# Antibody Fv substitutions against a bacterial SnoaL-like domain-containing protein

Target, a bacterial SnoaL-like domain-containing protein: MTKSEIAKAFSNGEFEKTYDFIAENAEWIVIEEDKFTGKQAIIDNCEKVGSYFKSVTTDFKTLNTIADGNIVVINGTAEFLRDGKRISFVSACDVYEFNDQDNIKTVTSYCIQSK

Starting Fv: VH: EVQLVESGGGLVQPGGSLRLSCAASGFTFSDFFMNWVRQAPGKGLEWVGEILLKYANYTTHYAESVKGRFTISRDDSKNSLYLQMNSLKTEDTAVYYCARPLYGNTDDLEIRKKAPPWGQGTTVTVSS VL: DIVMTQTPLSLSVTPGQPASISCKSSQSLLSPYGPTGLNWVLQKPGQSPQRLIYEASVRYSGVPDRFSGSGSGTDFTLKISRVEAEDVGVYYCMQDYKRPTFGQGTKLEIK

In silico complex, binder last:
Amino acid sequence: MTKSEIAKAFSNGEFEKTYDFIAENAEWIVIEEDKFTGKQAIIDNCEKVGSYFKSVTTDFKTLNTIADGNIVVINGTAEFLRDGKRISFVSACDVYEFNDQDNIKTVTSYCIQSK
Amino acid sequence: EVQLVESGGGLVQPGGSLRLSCAASGFTFSDFFMNWVRQAPGKGLEWVGEILLKYANYTTHYAESVKGRFTISRDDSKNSLYLQMNSLKTEDTAVYYCARPLYGNTDDLEIRKKAPPWGQGTTVTVSS
Amino acid sequence: DIVMTQTPLSLSVTPGQPASISCKSSQSLLSPYGPTGLNWVLQKPGQSPQRLIYEASVRYSGVPDRFSGSGSGTDFTLKISRVEAEDVGVYYCMQDYKRPTFGQGTKLEIK
């Protein structure tokens, strides 16, 4: 997978596809929310979040993909529905920094939930 | 039809060890991380720890009060959850429950609408 | 850890009257990646806990309509519109947004 493909998969909740591409000392920073330090902490959160995603209808959209060197930016939205009714909507910007082995070193997520 | 049955409780002296088991049925056990929760006599509910799925390398997390003394494990082929309790203290006296979370690694949407089961509990008494 | 604070800790209610239980969390349970992880649990005398409400306001199958949950962020409420004798027990709020934690419990009694 390319760096942009890894980043897009992670931002769209396809976490399992990305696990082999996460550096052991990686960090995931969700601005104003939480910080997950190390590969295992990131996977732990992905498993919990992914379990929720499977319990509802999700519609992920990638609006922009911007790549320059070891940095990839994914700008997009996520819509969550239950029984045909929107339960939340998130606008997100995820900034990925890759190391020299093309593995994720840092993910910084800027998430704004409307309703 | 969905059931969790705890066993292995009993009377033990401080410093002793006990192993609790939880038998699961009526759902795909390997799709769910599992919790241990306890309730001391006359007290409220306290989370003890959790064990995640195979894809998360069966990672465990523990309440500070039990960290280093308790070990959670699971056997997905036997639909069984375990709690190994070592260096037991009198404050570990409680009814111990295993519990399934609401969400799991499953596409079965009907499972989420039913209340996830709690077991009946098994009593651990730590006393001289 | 997220501290869950319930009020009142004890409640005595005449049958048929409403009851209201408050739960406050020490930090927001609002998550951009998932549900509001606020749950309500009832433990009837001599029984195991049973789940009532998830995602702050959604009843589990088989839970009577007289139970309703509301709130978001840090402030949550469980309401019983008309208390019945079978509603006696201890009510706990529980968050599972992070490492699970429980409120102290609210004992509901019939007056």

The site combined a helical stretch of the target, from Q40 to S55, with strand residues including W28, V30, E33, D34, R82, C111 and Q113. VH lay along the helix, while VL reached both the helix and the strands.

All structures and binding effects described here were computed rather than measured. Numbering is sequential along each chain. Binder residues carry the prefix VH or VL, and unprefixed residues belong to the target. Each step was compared with its parent, the best design up to that point.

## Step 1: VH L109->W

VH L109->W was predicted to impair binding and was not kept. The CDR-H3 leucine had rested against S55. The indole may have been too bulky there, but the variant could not be modelled reliably enough to tell.

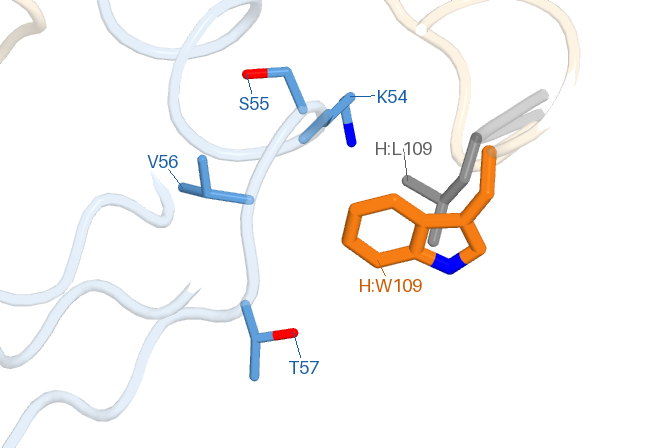
VH L109->W is shown with the old side chain in gray, the new one in orange, and target K54, S55, V56 and T57 in blue. Only one of the repeated predictions is pictured each time, with dashes for its possible hydrogen bonds; the text goes by what most predictions agree on, which may be fewer bonds.

## Step 2: VH Y103->F

With VH Y103->F, the design ranked lower than the parent. This CDR-H3 tyrosine had lain against S51, Y52 and S55. Phenylalanine lacks only the hydroxyl, which suggested that this group was useful, although the variant's contacts remained uncertain.

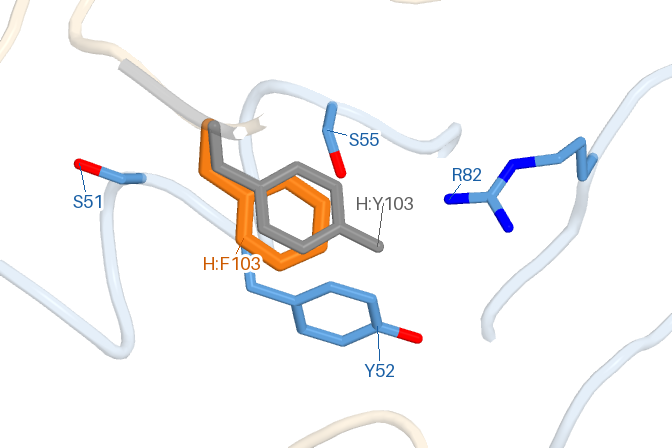
VH Y103->F is shown beside target S51, Y52, S55 and R82.

## Step 3: VL K98->E

The charge reversal VL K98->E was expected to reduce affinity greatly. The CDR-L3 lysine had formed a salt bridge with D34. No dependable structure emerged for the variant, but a glutamate would probably have been repelled by acidic E33 and D34.

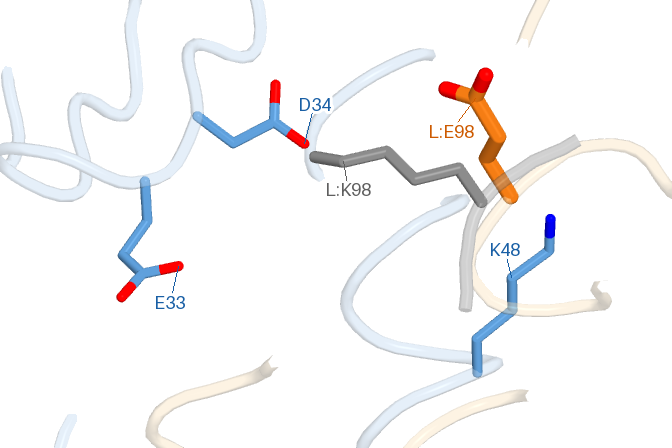
VL K98->E appears with target E33, D34 and K48.

## Step 4: VL L30->T

VL L30->T was expected to give a weaker binder, so the starting design remained the parent. The CDR-L1 leucine had leaned on Q113. Shorter, more polar threonine may have covered it less well, though its placement was unresolved.

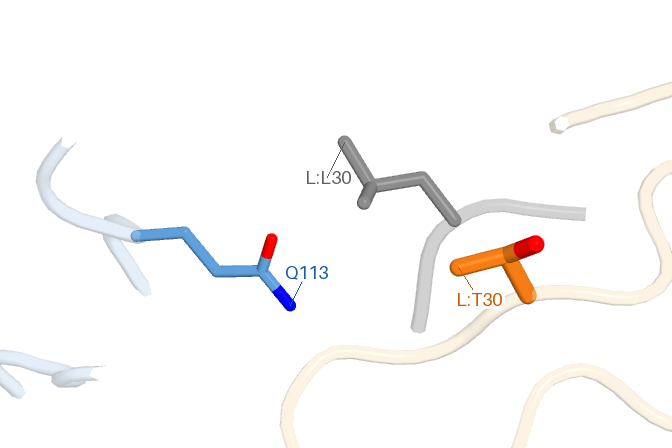
VL L30->T is drawn next to target Q113.

## Step 5: VL P32->W

VL P32->W was predicted to improve binding greatly and was carried forward. The CDR-L1 proline had contacted E33 and C111. Tryptophan kept these contacts, extended over hydrophobic W28, V30 and V49, and made backbone hydrogen bonds with E33 and Q113. Nearby, VL S31 gained a backbone hydrogen bond with Q113, and VL Y33 reached Y52 and F80. The benefit could have come from a longer side chain, from freeing the backbone of proline's constraints, or from both.

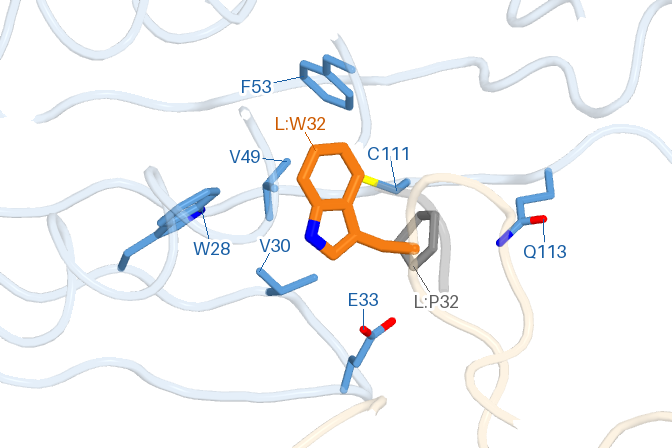
VL P32->W is shown among target W28, V30, E33, V49, F53, C111 and Q113.

## Step 6: VH R112->Y

The substitution VH R112->Y was expected to enhance affinity and became part of the parent. The CDR-H3 arginine had hydrogen-bonded to the S55 backbone but sat close to positively charged R82. Tyrosine lay against K54 and S55. Salt bridges appeared from VH D107 to K54 and from VH K113 to D83, while losses included the hydrogen bond from VH N105 to K54. Relief of charge repulsion plausibly contributed to the gain.

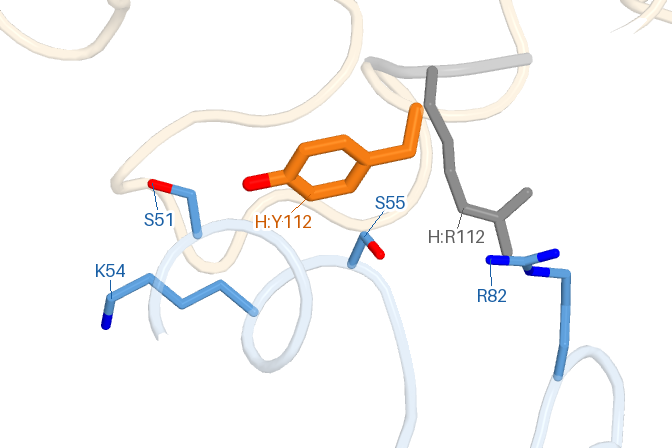
VH R112->Y appears with target S51, K54, S55 and R82.

## Step 7: VH T106->W

VH T106->W ranked far lower and was discarded. Both threonine and tryptophan only grazed K54 from this CDR-H3 position, and VH G104 even gained a backbone hydrogen bond with S51. The contacts did not explain the large drop.

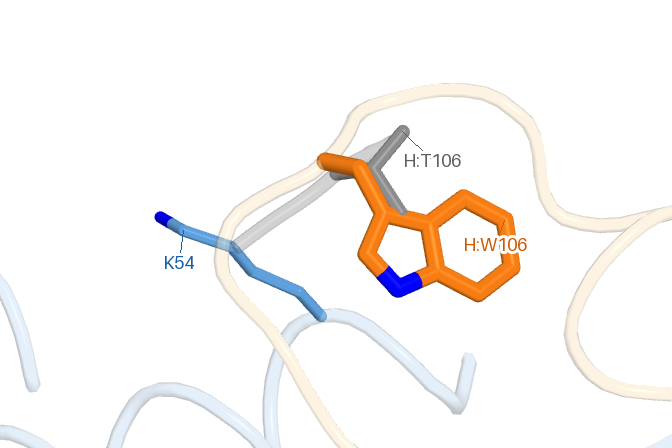
VH T106->W is drawn beside target K54.

## Step 8: VL Y33->W

Enlarging a CDR-L1 ring through VL Y33->W was predicted to impair binding. Tyrosine had nestled against V49, Y52 and F53. Tryptophan retained these and added K48, but VL W32 lost its backbone hydrogen bond with Q113. The larger ring may have shifted its neighbor, and the parent kept tyrosine.

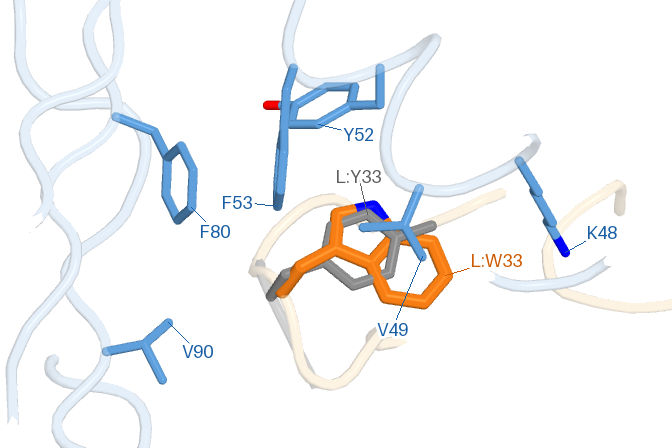
VL Y33->W is shown among target K48, V49, Y52, F53, F80 and V90.

## Step 9: VL W32->R

VL W32->R ranked about level with the parent, which retained tryptophan. Arginine gave up W28, V30, V49 and the backbone bond with Q113, and neighboring CDR-L1 residues lost contacts too. However, it formed a salt bridge with E32, still touched E33 and C111, and preserved the backbone bond with E33. Polar interactions apparently could replace the hydrophobic ones, so the advantage over proline did not seem to require an aromatic ring.

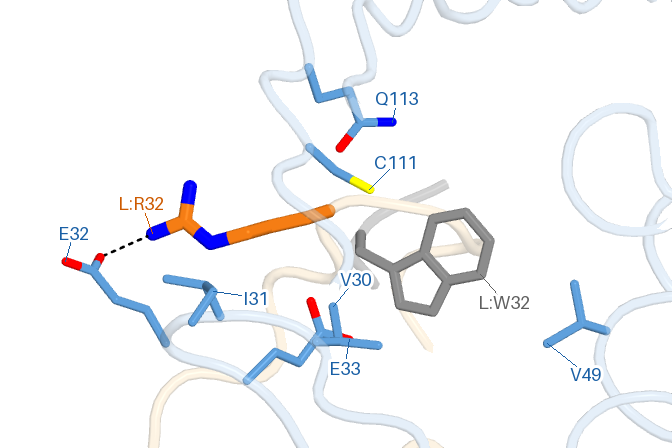
VL W32->R appears with target V30, E32, E33, V49, C111 and Q113.

## Step 10: VL G34->I

The VL G34->I variant was expected to be a weaker binder and was set aside. The CDR-L1 glycine had made only marginal contact with S88 and Q113. Isoleucine reached V49, but VL L30 and VL S31 lost their hold on Q113, and VL W32 lost W28. Accommodating a branched side chain seemed to have rearranged the loop.

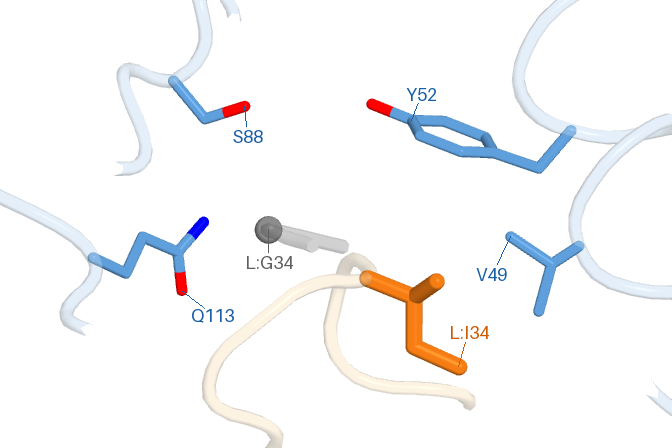
VL G34->I is shown with target V49, Y52, S88 and Q113.

## Step 11: VH G104->K

A large reduction in affinity was expected from VH G104->K, so glycine stayed. It had lightly brushed S51 and K54 from CDR-H3. Lysine made a backbone hydrogen bond with S51, but VH F33 lost contact with K48 and VH N57 lost its hydrogen bond to Q40. Added bulk and positive charge near K54 may have disturbed how VH sat along the helix.

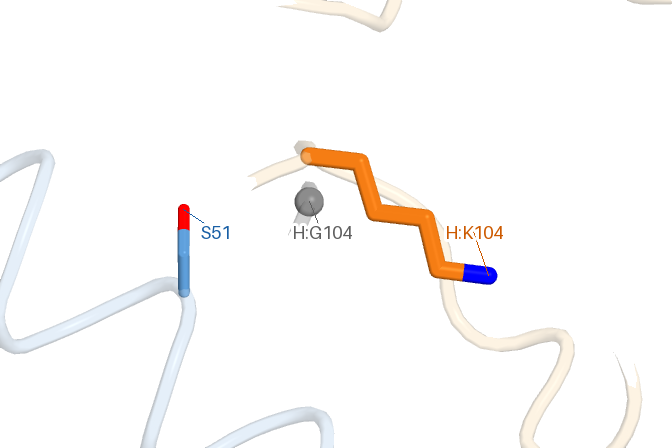
VH G104->K is drawn next to target S51.

## Step 12: VL Y97->H

VL Y97->H was predicted to leave binding essentially unchanged and was not adopted. The CDR-L3 tyrosine had rested on E33 and hydrogen-bonded to it, whereas histidine scarcely reached it. That hydrogen bond therefore appeared to contribute little.

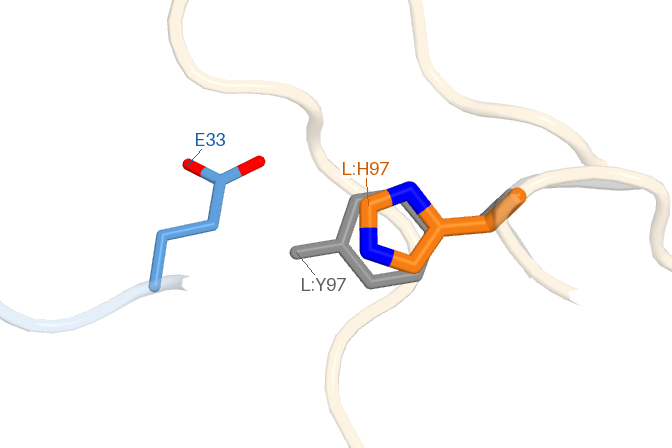
VL Y97->H is shown beside target E33.

## Step 13: VL P35->A

VL P35->A ranked higher and became the new parent. Both residues contacted Y52 from CDR-L1, and the differences lay elsewhere. VL Y33 regained F80, a contact lost in step 6, and VL V58 met R82, although the salt bridge from VL E55 to R82 disappeared. Removing the proline ring may have let the loop settle more favorably.

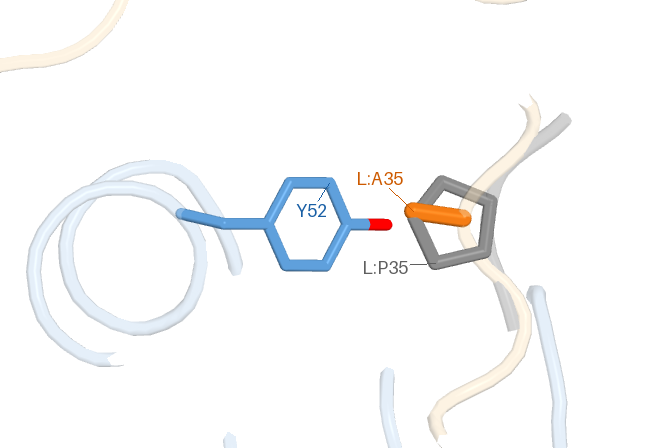
VL P35->A appears with target Y52.

## Step 14: VH L53->K

Little change in affinity was expected from VH L53->K, and the parent stood. The CDR-H2 leucine had hardly contacted E47, whereas lysine formed a salt bridge with it and a hydrogen bond with S51. Meanwhile, K48 lost its salt bridge with VH E50 and gained backbone hydrogen bonds with VL D96 and VL Y97. The gains and the loss may have cancelled.

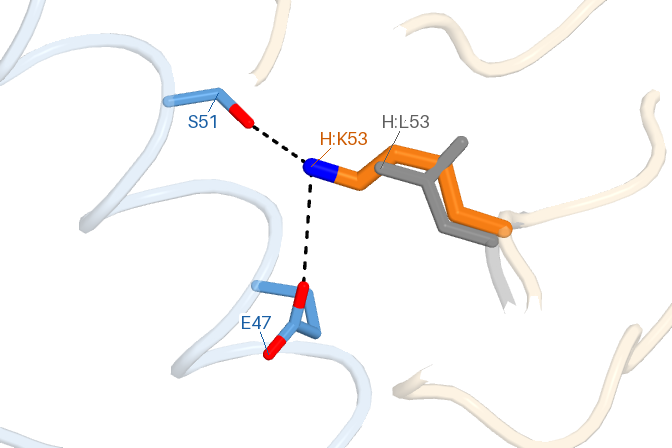
VH L53->K is drawn with target E47 and S51.

## Step 15: VL G34->D

VL G34->D was predicted to impair binding and was dropped. Aspartate pressed against S88 and Q113, which glycine had only skimmed, but VL Y33 lost its contact with F80 and its backbone hydrogen bond with S88. As with isoleucine, a side chain here seemed to gain contacts at its neighbors' expense.

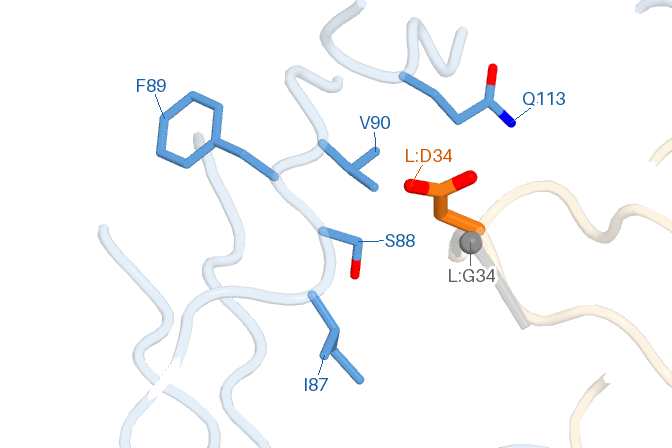
VL G34->D is shown near target I87, S88, F89, V90 and Q113.

## Step 16: VH F33->Y

VH F33->Y ranked about the same as the parent and was not retained. The CDR-H1 phenylalanine had touched E47 and K48. Tyrosine kept only K48, and VL W32 lost contact with V49. The added hydroxyl found no evident partner.

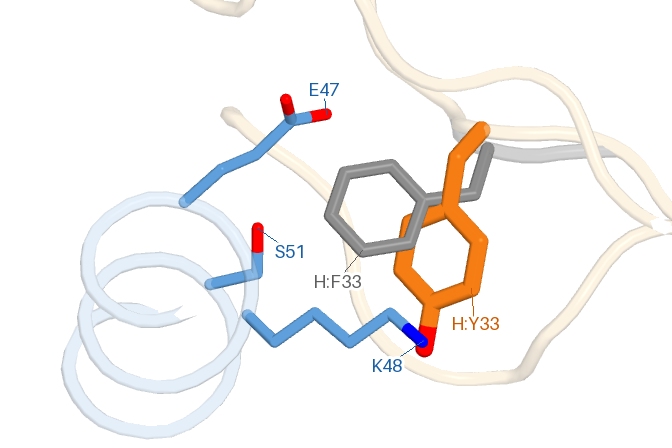
VH F33->Y appears beside target E47, K48 and S51.

## The design with VL P32->W / VH R112->Y / VL P35->A

The best design of the series was: VH: EVQLVESGGGLVQPGGSLRLSCAASGFTFSDFFMNWVRQAPGKGLEWVGEILLKYANYTTHYAESVKGRFTISRDDSKNSLYLQMNSLKTEDTAVYYCARPLYGNTDDLEIYKKAPPWGQGTTVTVSS VL: DIVMTQTPLSLSVTPGQPASISCKSSQSLLSWYGATGLNWVLQKPGQSPQRLIYEASVRYSGVPDRFSGSGSGTDFTLKISRVEAEDVGVYYCMQDYKRPTFGQGTKLEIK

It ranked far higher than the starting Fv, and its interface was predicted with confidence.

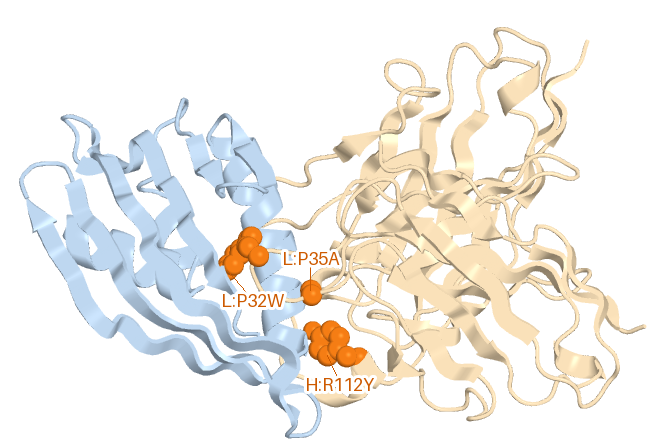
The whole final complex is shown with the target in pale blue, the binder in pale orange, and the side chains of VL P32->W / VH R112->Y / VL P35->A as orange spheres.

## What the target wanted from a binder

In CDR-L1, the predictions favored a large residue at VL 32, either tryptophan over W28, V30 and V49 or arginine reaching E32. Around it, they preferred leucine at VL 30, tyrosine at VL 33, glycine at VL 34 and alanine at VL 35. In CDR-L3, they favored the positive charge of VL K98 opposite D34.

Along the helix, they favored tyrosines at VH 103 and VH 112, leucine at VH 109, and the small residues VH G104 and VH T106. Polar VH N57, VH T59 and VH H61 engaged the Q40 and D44 patch, and VH E50 paired with K48, although these positions were never varied.

The changes most strongly disfavored were an acid at VL 98 and bulky replacements at VH 104 or VH 106. The predictions also argued against proline at VL 32 or VL 35, a side chain at VL 34, and arginine at VH 112 beside R82. New contacts alone were a poor guide, because they often came with losses elsewhere in the interface.